The target was a YafQ family toxin from Campylobacterales, part of a type II toxin-antitoxin system. The site lay near its N-terminus, where a short strand and the helices that follow it present a mixture of charged and hydrophobic side chains.

Target sequence: MLKLKIENSFKRDVKIAYKQGLKQDEIEPIIHKLLSQELLEPKYKDHKLQGDLKDFRECHIKPDLLLIYQVKQDSLHLVRIGSHSHLFK

The starting binder was a nanobody of 120 residues: QWQLVESGGGLVQAGGSLRLSCTASGFTSLIFLMGWYRQTAGNEREWVALIYSAGIAGYADSVKGRFTISRDNAKNTVYLQMNSLKPEDTAVYYCTATSLASLDPENYYWGQGTPVTVSS

Co-folded model of the target and the binder:
């Protein structure tokens, strides 16, 4: 079981996501699998990012809600969460 | 501002049972994750179990099938039912809680611990 590390950027993002209707049962299964180092189901489209973000991974909690994260040493870092336009505009 | 208070520890014979509880107070948002760690003298805290607000639970291999974690979101309380206790379960048990949205520098909040002693 990895340790959970929550970046300040994620803390701000997730408050917005909750206000926009994110439910606990939508995010918790994904976080649990990541903390357990289990593979995400294909529908979550988990993949490495490219270019300047190549050390990070992205998955789709919902079709238009992205989670940006990183696994380092024994920790899962939650970095960003939001729509593609919010995160990459 | 968060406080976590554990209870239910004590002395029990091997094969016996205990039920720990922990209540969180002083928070303003839903607690994403609650759980239990334990510590013996001279060792780092060892993960025991965790439970998410929607009820997904996970267990360390050493306790699977013997311990059951549950939570009451209305009371912000987590429980650990410990059955078939063994002397190696002897430790101080710590409650922990995490919020995804807390701006505190620590990701995990900790109780002061409740001692459990399992005699043979």

Residues are numbered sequentially along each chain, not by an antibody scheme. All structures and binding outcomes here were predicted by a model, and none was measured in an experiment.

At the start, the binder's CDR1 and CDR2 loops rested on the target helix bearing Gln24, Glu28 and His32. CDR3 ran along target strand residues Leu4 to Ile6 and reached the helix bearing Lys11 and Lys15, while the framework touched the target's Met1.

## Candidate 1: I56Y+L100I

Binder Ile56, in CDR2, lay against target Glu28, Pro29 and His32, while Leu100, in CDR3, touched target Ile6, Phe10 and Val14. The I56Y+L100I variant was predicted to bind more weakly than the starting design and was dropped.

Tyr56 kept only His32 and Ile100 lost Val14, although binder Ser53 gained a hydrogen bond to target Gln24. Poorer packing at either position could explain the decline.

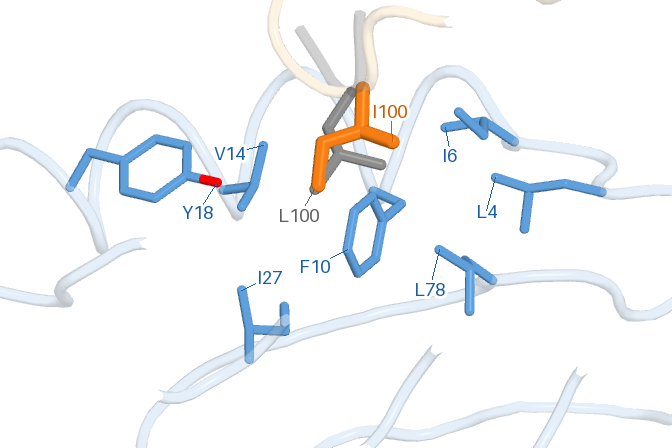
L100I near target Ile6, Phe10 and Val14, with the old side chain gray, the new one orange and target residues blue. These views use one predicted model apiece and draw its polar contacts as dashes; some don't hold up in repeat predictions, and the text doesn't count them.

## Candidate 2: A54V+N107D

Ala54, in CDR2, touched target Asp25 and hydrogen-bonded through its backbone to Glu28. Asn107, in CDR3, lay against target Lys5 and bonded to the Ile6 backbone. Following A54V+N107D, the binder was predicted to bind more strongly, making it the best design so far.

Both hydrogen bonds survived, and Val54 added packing against target Gln24 and Glu28, although some packing elsewhere was lost. Valine probably covered more of the helix, and aspartate may have suited the positive Lys5, but their contributions could not be separated.

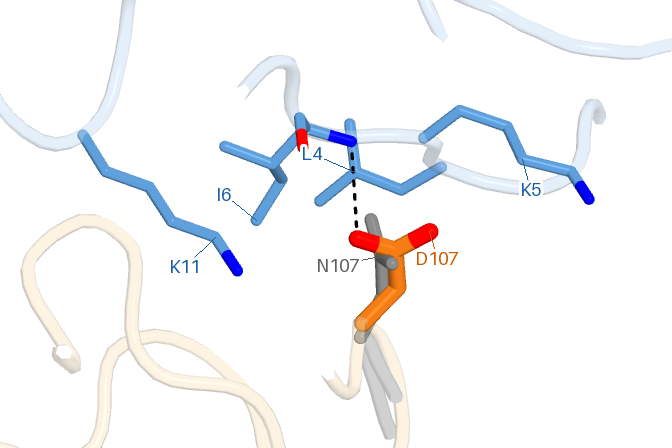
N107D beside target Leu4, Lys5, Ile6 and Lys11.

## Candidate 3: D107M+Y108V

In CDR3, Asp107 and Tyr108 hydrogen-bonded to the target backbone at Ile6 and Leu4, and rested against Lys5 and Leu4, respectively. The binder was changed by D107M+Y108V, and what followed was a severe impairment of predicted binding.

The model could not place this variant reliably, so its contacts were unknown. Disturbing two neighboring attachments to the strand may have loosened the loop. Neither mutation was kept.

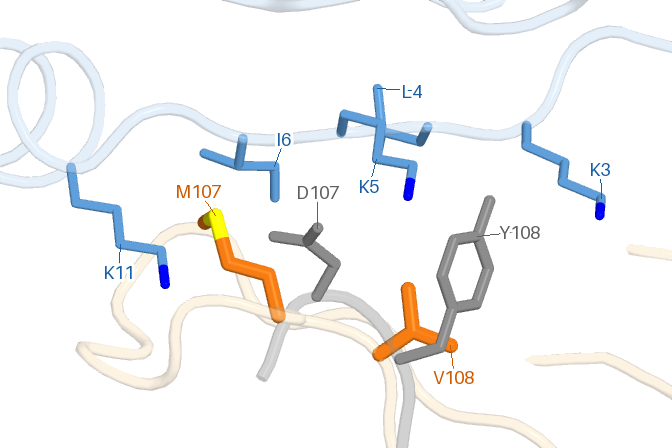
D107M+Y108V laid onto the earlier design's pose, near target Leu4, Lys5 and Ile6.

## Candidate 4: I56R

Binder Ile56 now sat against target Pro29 and His32. For I56R, the model expected binding to fall sharply, so isoleucine stayed.

No dependable arrangement of the complex emerged. The rings of proline and histidine plausibly suit a compact hydrophobic neighbor better than a long, charged one, which would also fit the reduced packing seen with tyrosine.

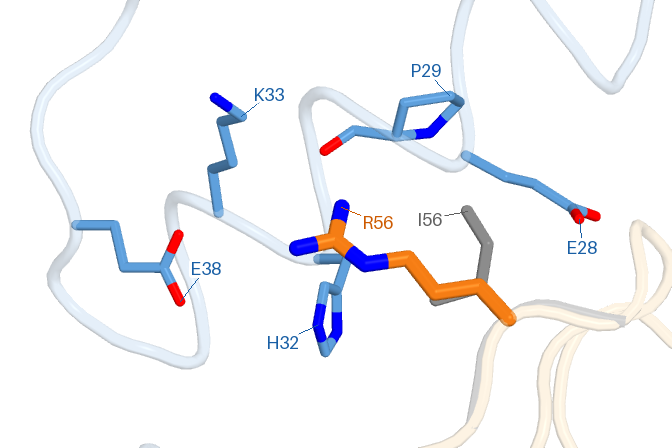
I56R superimposed on the earlier design's pose, near target Pro29, His32 and Lys33.

## Candidate 5: T98G

Thr98, in CDR3, only grazed target Leu4 and Ile6. Carrying T98G, the binder was predicted to bind far worse than the best design so far, and the mutation was discarded.

Its position on the target was too uncertain for contacts to be read. Glycine frees the backbone whereas branched threonine restricts it, so Thr98 may have helped to shape the loop.

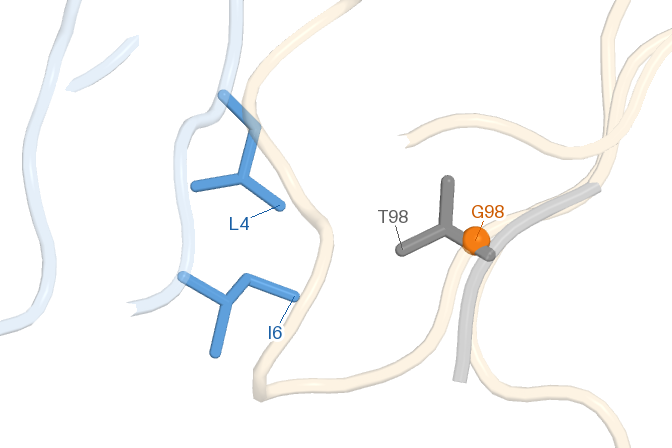
T98G overlaid on the earlier design's pose, beside target Leu4 and Ile6.

## Candidate 6: G58S

Gly58, in CDR2, had no lasting contact with the toxin. Against the target, the G58S form performed better in the prediction and became the best design so far.

Ser58 formed a hydrogen bond to target His32, while binder Leu100 lost its contact with target Ile6. This single mutation probably helped by placing a small hydroxyl group within reach of the histidine.

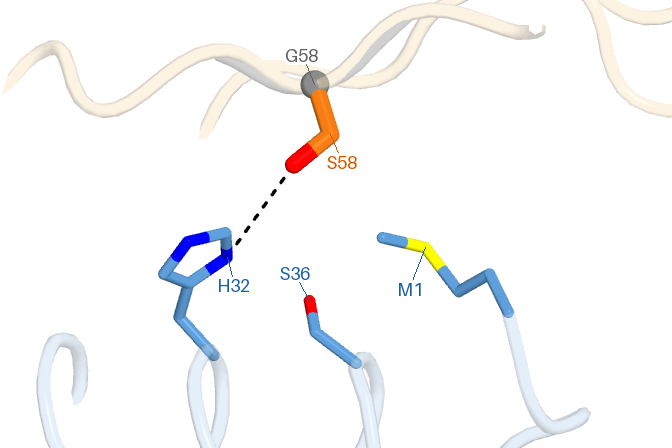
G58S with target Met1, His32 and Ser36.

## Candidate 7: Y52R+S102Q

Tyr52, in CDR2, leaned on target Glu28 and His32, and Ser102, in CDR3, bonded through its backbone to target Lys11. The Y52R+S102Q variant was expected to show much weaker binding than the best design so far and was set aside.

Arg52 touched target Pro29 and His32 without pairing with Glu28, and Gln102 made no stable contact. Binder Ser53 and Val54 also lost contacts with the helix. Both loops were disturbed, so either mutation could have been responsible.

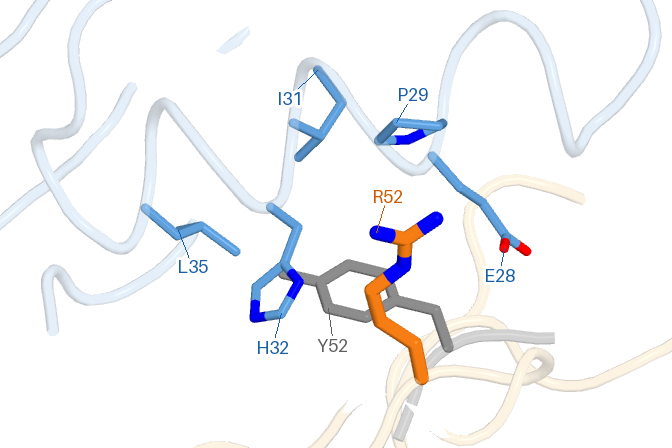
Y52R among target Glu28, Pro29, Ile31, His32 and Leu35.

## Candidate 8: D107R

Binder Asp107 lay against target Lys5 and bonded to the Ile6 backbone. Following D107R, the binder was predicted to bind far more weakly, so aspartate remained.

Arg107 still touched Lys5, but its hydrogen bond moved to the target's Leu4 backbone. Contacts gained by binder Leu100 and Ala101 did not compensate. A positive charge beside Lys5 and the loss of the Ile6 bond were the likely costs.

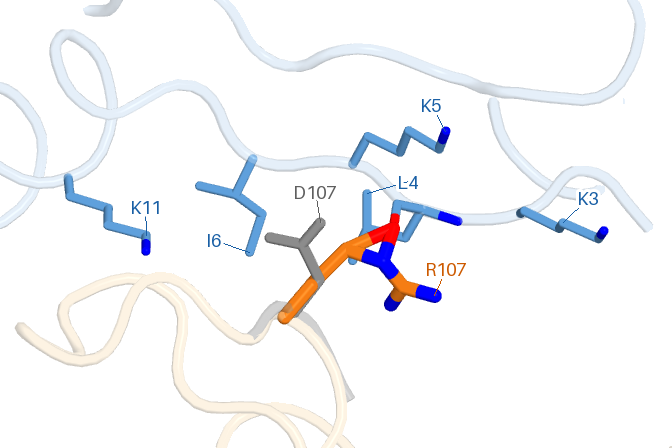
D107R near target Leu4, Lys5, Ile6 and Lys11.

## Candidate 9: A101Y

Ala101, in CDR3, touched only target Lys15. The binder was changed by A101Y, with no net effect on predicted binding, and alanine was retained.

Tyr101 spread across target Lys11, Val14, Lys15 and Tyr18, and binder Leu100 regained Val14. The contacts did not explain why this broader coverage brought no benefit.

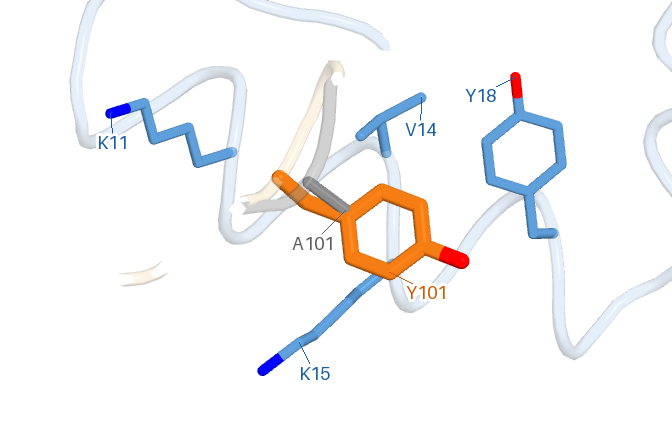
A101Y beside target Lys11, Val14, Lys15 and Tyr18.

## Candidate 10: Y52S+Y108L

Binder Tyr52 covered target Glu28 and His32, while binder Tyr108 both touched target Leu4 and bonded to its backbone. For Y52S+Y108L, the model expected binding to fall steeply, and the pair was rejected.

Ser52 kept only Glu28, and Leu108 had no persistent contact. Leucine lacks tyrosine's reach and hydroxyl group, which may have cost the hold on the strand, although serine's reduced packing could also have mattered.

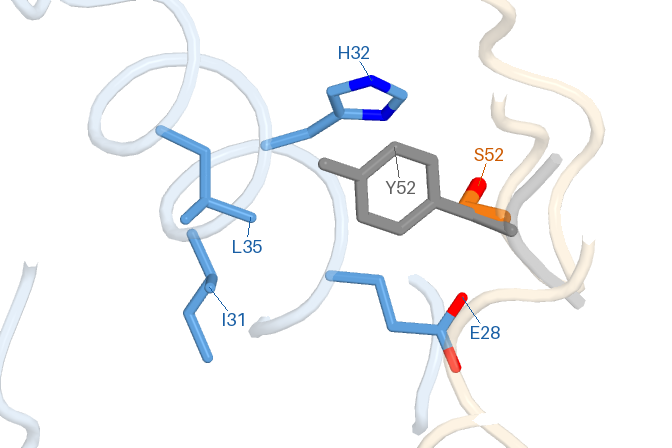
Y52S with target Glu28, Ile31, His32 and Leu35.

## Candidate 11: S53N+D104E

Ser53, in CDR2, hydrogen-bonded to target Glu28 through both backbone and side chain. Asp104, in CDR3, bonded through its backbone to target Lys11. Carrying S53N+D104E, the binder was predicted to bind like the best design so far, which stayed unchanged.

Both backbone bonds persisted, and only the side-chain bond to Glu28 disappeared. These positions may have tolerated modest changes because they worked mainly through the backbone.

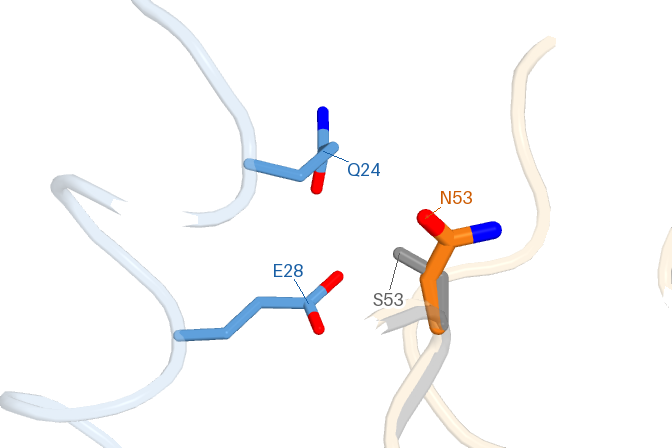
S53N next to target Gln24 and Glu28.

## Candidate 12: S102N

Binder Ser102 contributed a backbone hydrogen bond to target Lys11. Against the target, the S102N form was predicted to perform far worse than the best design so far and was dropped.

Asn102 only brushed Lys11, and binder Ser58 lost its bond to target His32. Glutamine had also lost the Lys11 bond, suggesting that a small residue here let the loop present its backbone to the lysine.

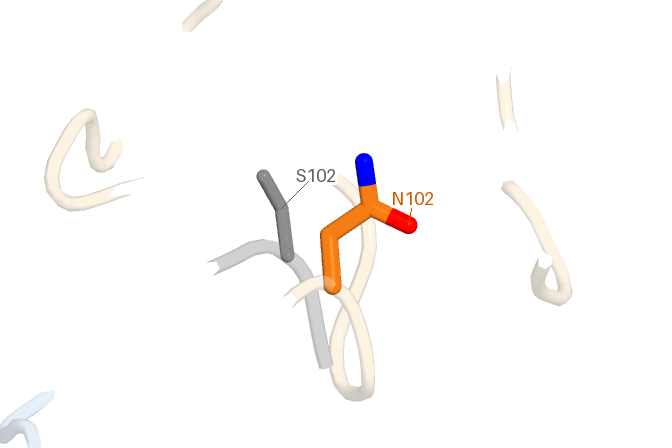
S102N, with no target residue close enough to be drawn.

## Candidate 13: T98W+A101Y

Binder Thr98 lightly touched target Leu4 and Ile6, and binder Ala101 met target Lys15. The binder was changed by T98W+A101Y, and a large impairment of computed binding followed. Neither mutation was carried forward.

Trp98 hardly reached Leu4, while Tyr101 lay on target Val14, Lys15 and Tyr18. Binder Ser58 and Tyr108 lost their hydrogen bonds to the target. Since A101Y alone had been neutral, tryptophan was the likelier cause, perhaps because its bulk distorted CDR3.

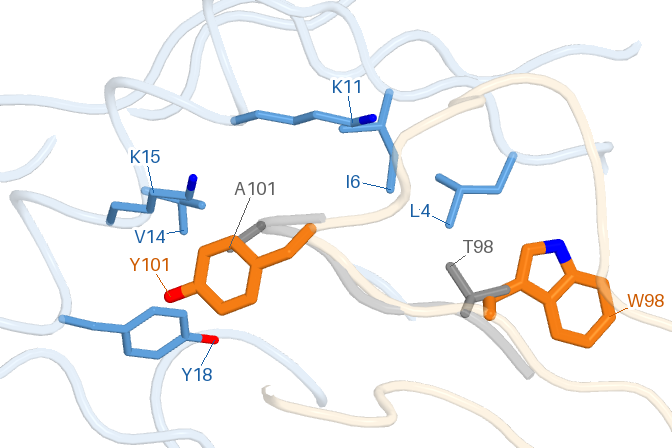
T98W+A101Y with target Leu4, Ile6, Val14, Lys15 and Tyr18.

## Candidate 14: L50Y+Y108R

Leu50, in CDR2, skimmed target Met1, while binder Tyr108 held target Leu4 through packing and a hydrogen bond. For L50Y+Y108R, the model expected a steep fall in binding, so both were discarded.

Tyr50 settled against Met1, but Arg108 found no stable partner. Binder Asp107 left target Lys5 and Ile6 for a salt bridge with Lys11. Release of the strand probably contributed, though an effect of Tyr50 could not be excluded.

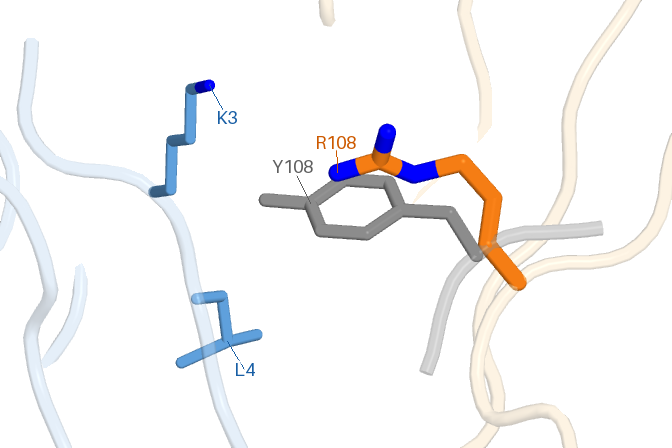
Y108R beside target Lys3 and Leu4.

## Candidate 15: L30P+Y52T

Leu30, in CDR1, rested on target Gln24, and binder Tyr52 on target Glu28 and His32. Following L30P+Y52T, the binder was predicted to bind more strongly and became the best design so far.

Pro30 scarcely touched Gln24, while Thr52 kept both of tyrosine's partners. Binder Phe32 gained target Leu35, and binder Val54 gained target Pro29. Threonine may have let its neighbors settle closer while retaining the His32 contact that serine had lost. Proline may also have stiffened CDR1, but neither mutation was tested alone.

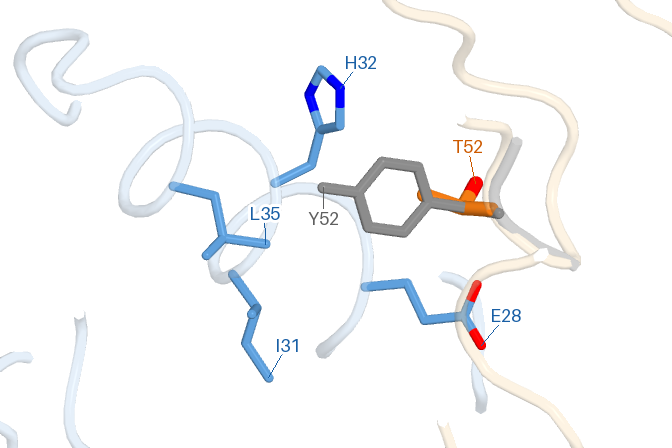
Y52T among target Glu28, Ile31, His32 and Leu35.

## Candidate 16: A101D

Binder Ala101 still lay against target Lys15. Carrying A101D, the binder was expected to bind like the best design so far, so alanine stayed.

Asp101 formed a salt bridge and a backbone hydrogen bond with Lys15 and also touched target Tyr18. The attraction may have been offset by the cost of drawing charged groups away from water.

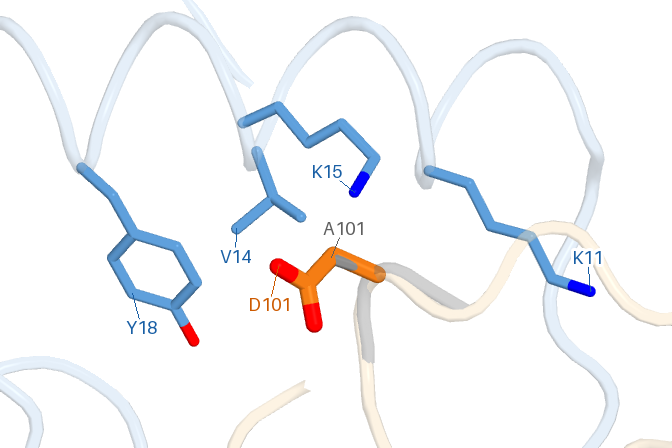
A101D near target Lys11, Val14, Lys15 and Tyr18.

## Candidate 17: V54K

Binder Val54 nestled among target Gln24, Asp25, Glu28 and Pro29, with its backbone bonded to Glu28. Against the target, the V54K form performed worse in the prediction than the best design so far and was not kept.

Lys54 touched only Asp25 and lost the backbone bond, while binder Thr52 lost Glu28. Despite the acidic surroundings, a compact shape apparently mattered more than a complementary charge.

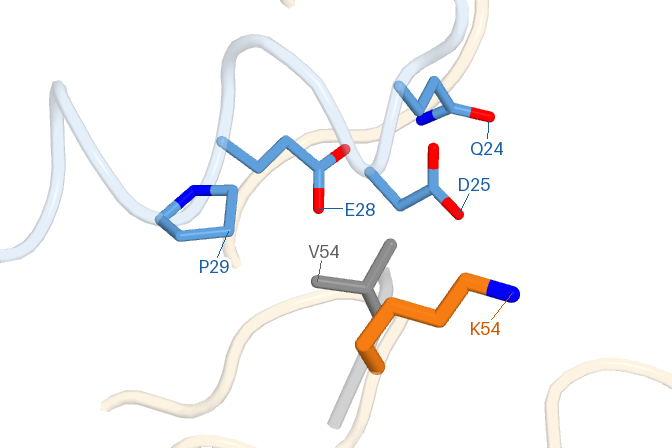
V54K with target Gln24, Asp25, Glu28 and Pro29.

## Candidate 18: S29T

Ser29, in CDR1, made no consistent contact with the target. The S29T variant was predicted to bind on a par with the best design so far, and serine was retained.

Thr29 likewise found no lasting partner, as might be expected of a conservative change outside the contact surface.

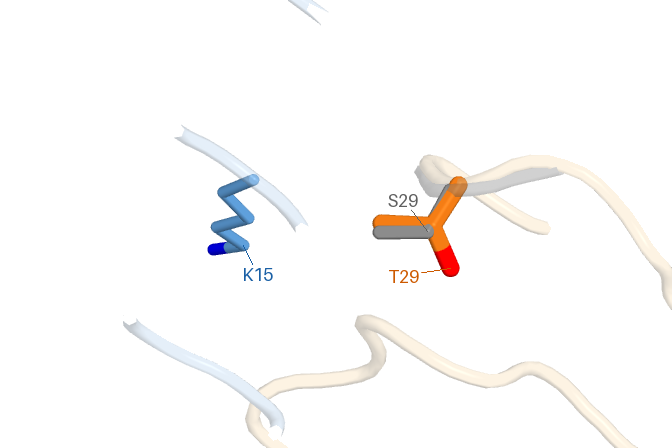
S29T with target Lys15.

## The resulting design

The best design overall was candidate 15, which carried L30P+Y52T+A54V+G58S+N107D. It was predicted to bind far better than the starting nanobody, and its interface was modelled with confidence.

Final sequence: QWQLVESGGGLVQAGGSLRLSCTASGFTSPIFLMGWYRQTAGNEREWVALITSVGIASYADSVKGRFTISRDNAKNTVYLQMNSLKPEDTAVYYCTATSLASLDPEDYYWGQGTPVTVSS

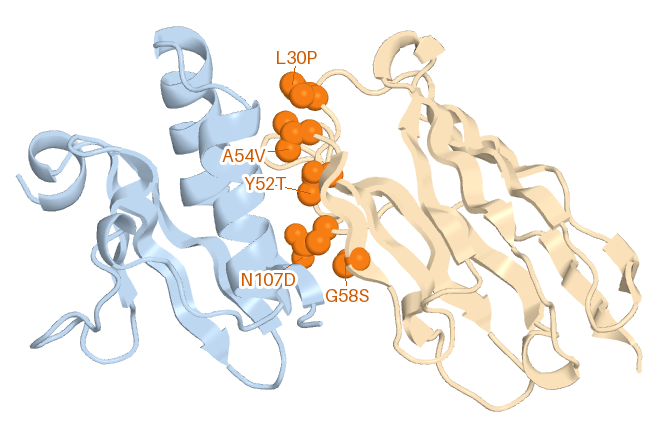
The whole final complex, with the target pale blue, the binder pale orange and the side chains that differ from the start as orange spheres.

## What this target wants from a binder

Along the target helix from Gln24 to Leu35, the predictions favored compact CDR2 side chains, supported by Phe32 of CDR1. Binder Thr52 and the hydrophobic Val54 and Ile56 supplied packing, while Ser53 and Ser58 hydrogen-bonded to target Glu28 and His32, respectively. Among the retained mutations, only G58S showed its benefit in isolation.

Along the target strand, they favored an acidic binder residue at 107, beside target Lys5, and tyrosine at 108, both bonded to the target backbone. Elsewhere in CDR3, they favored keeping Thr98 and the small Ser102, probably for loop shape, with hydrophobic Leu100 against target Phe10 and Ile31.

The predictions argued against long, positive side chains at binder positions 54, 56 and 107. Every replacement of Tyr108 also fared badly, though always alongside another mutation. Extra contacts from binder position 101, even a salt bridge, brought no predicted gain, so preserving the close fit of CDR2 and the hydrogen bonds of CDR3 appeared to matter more than enlarging the interface.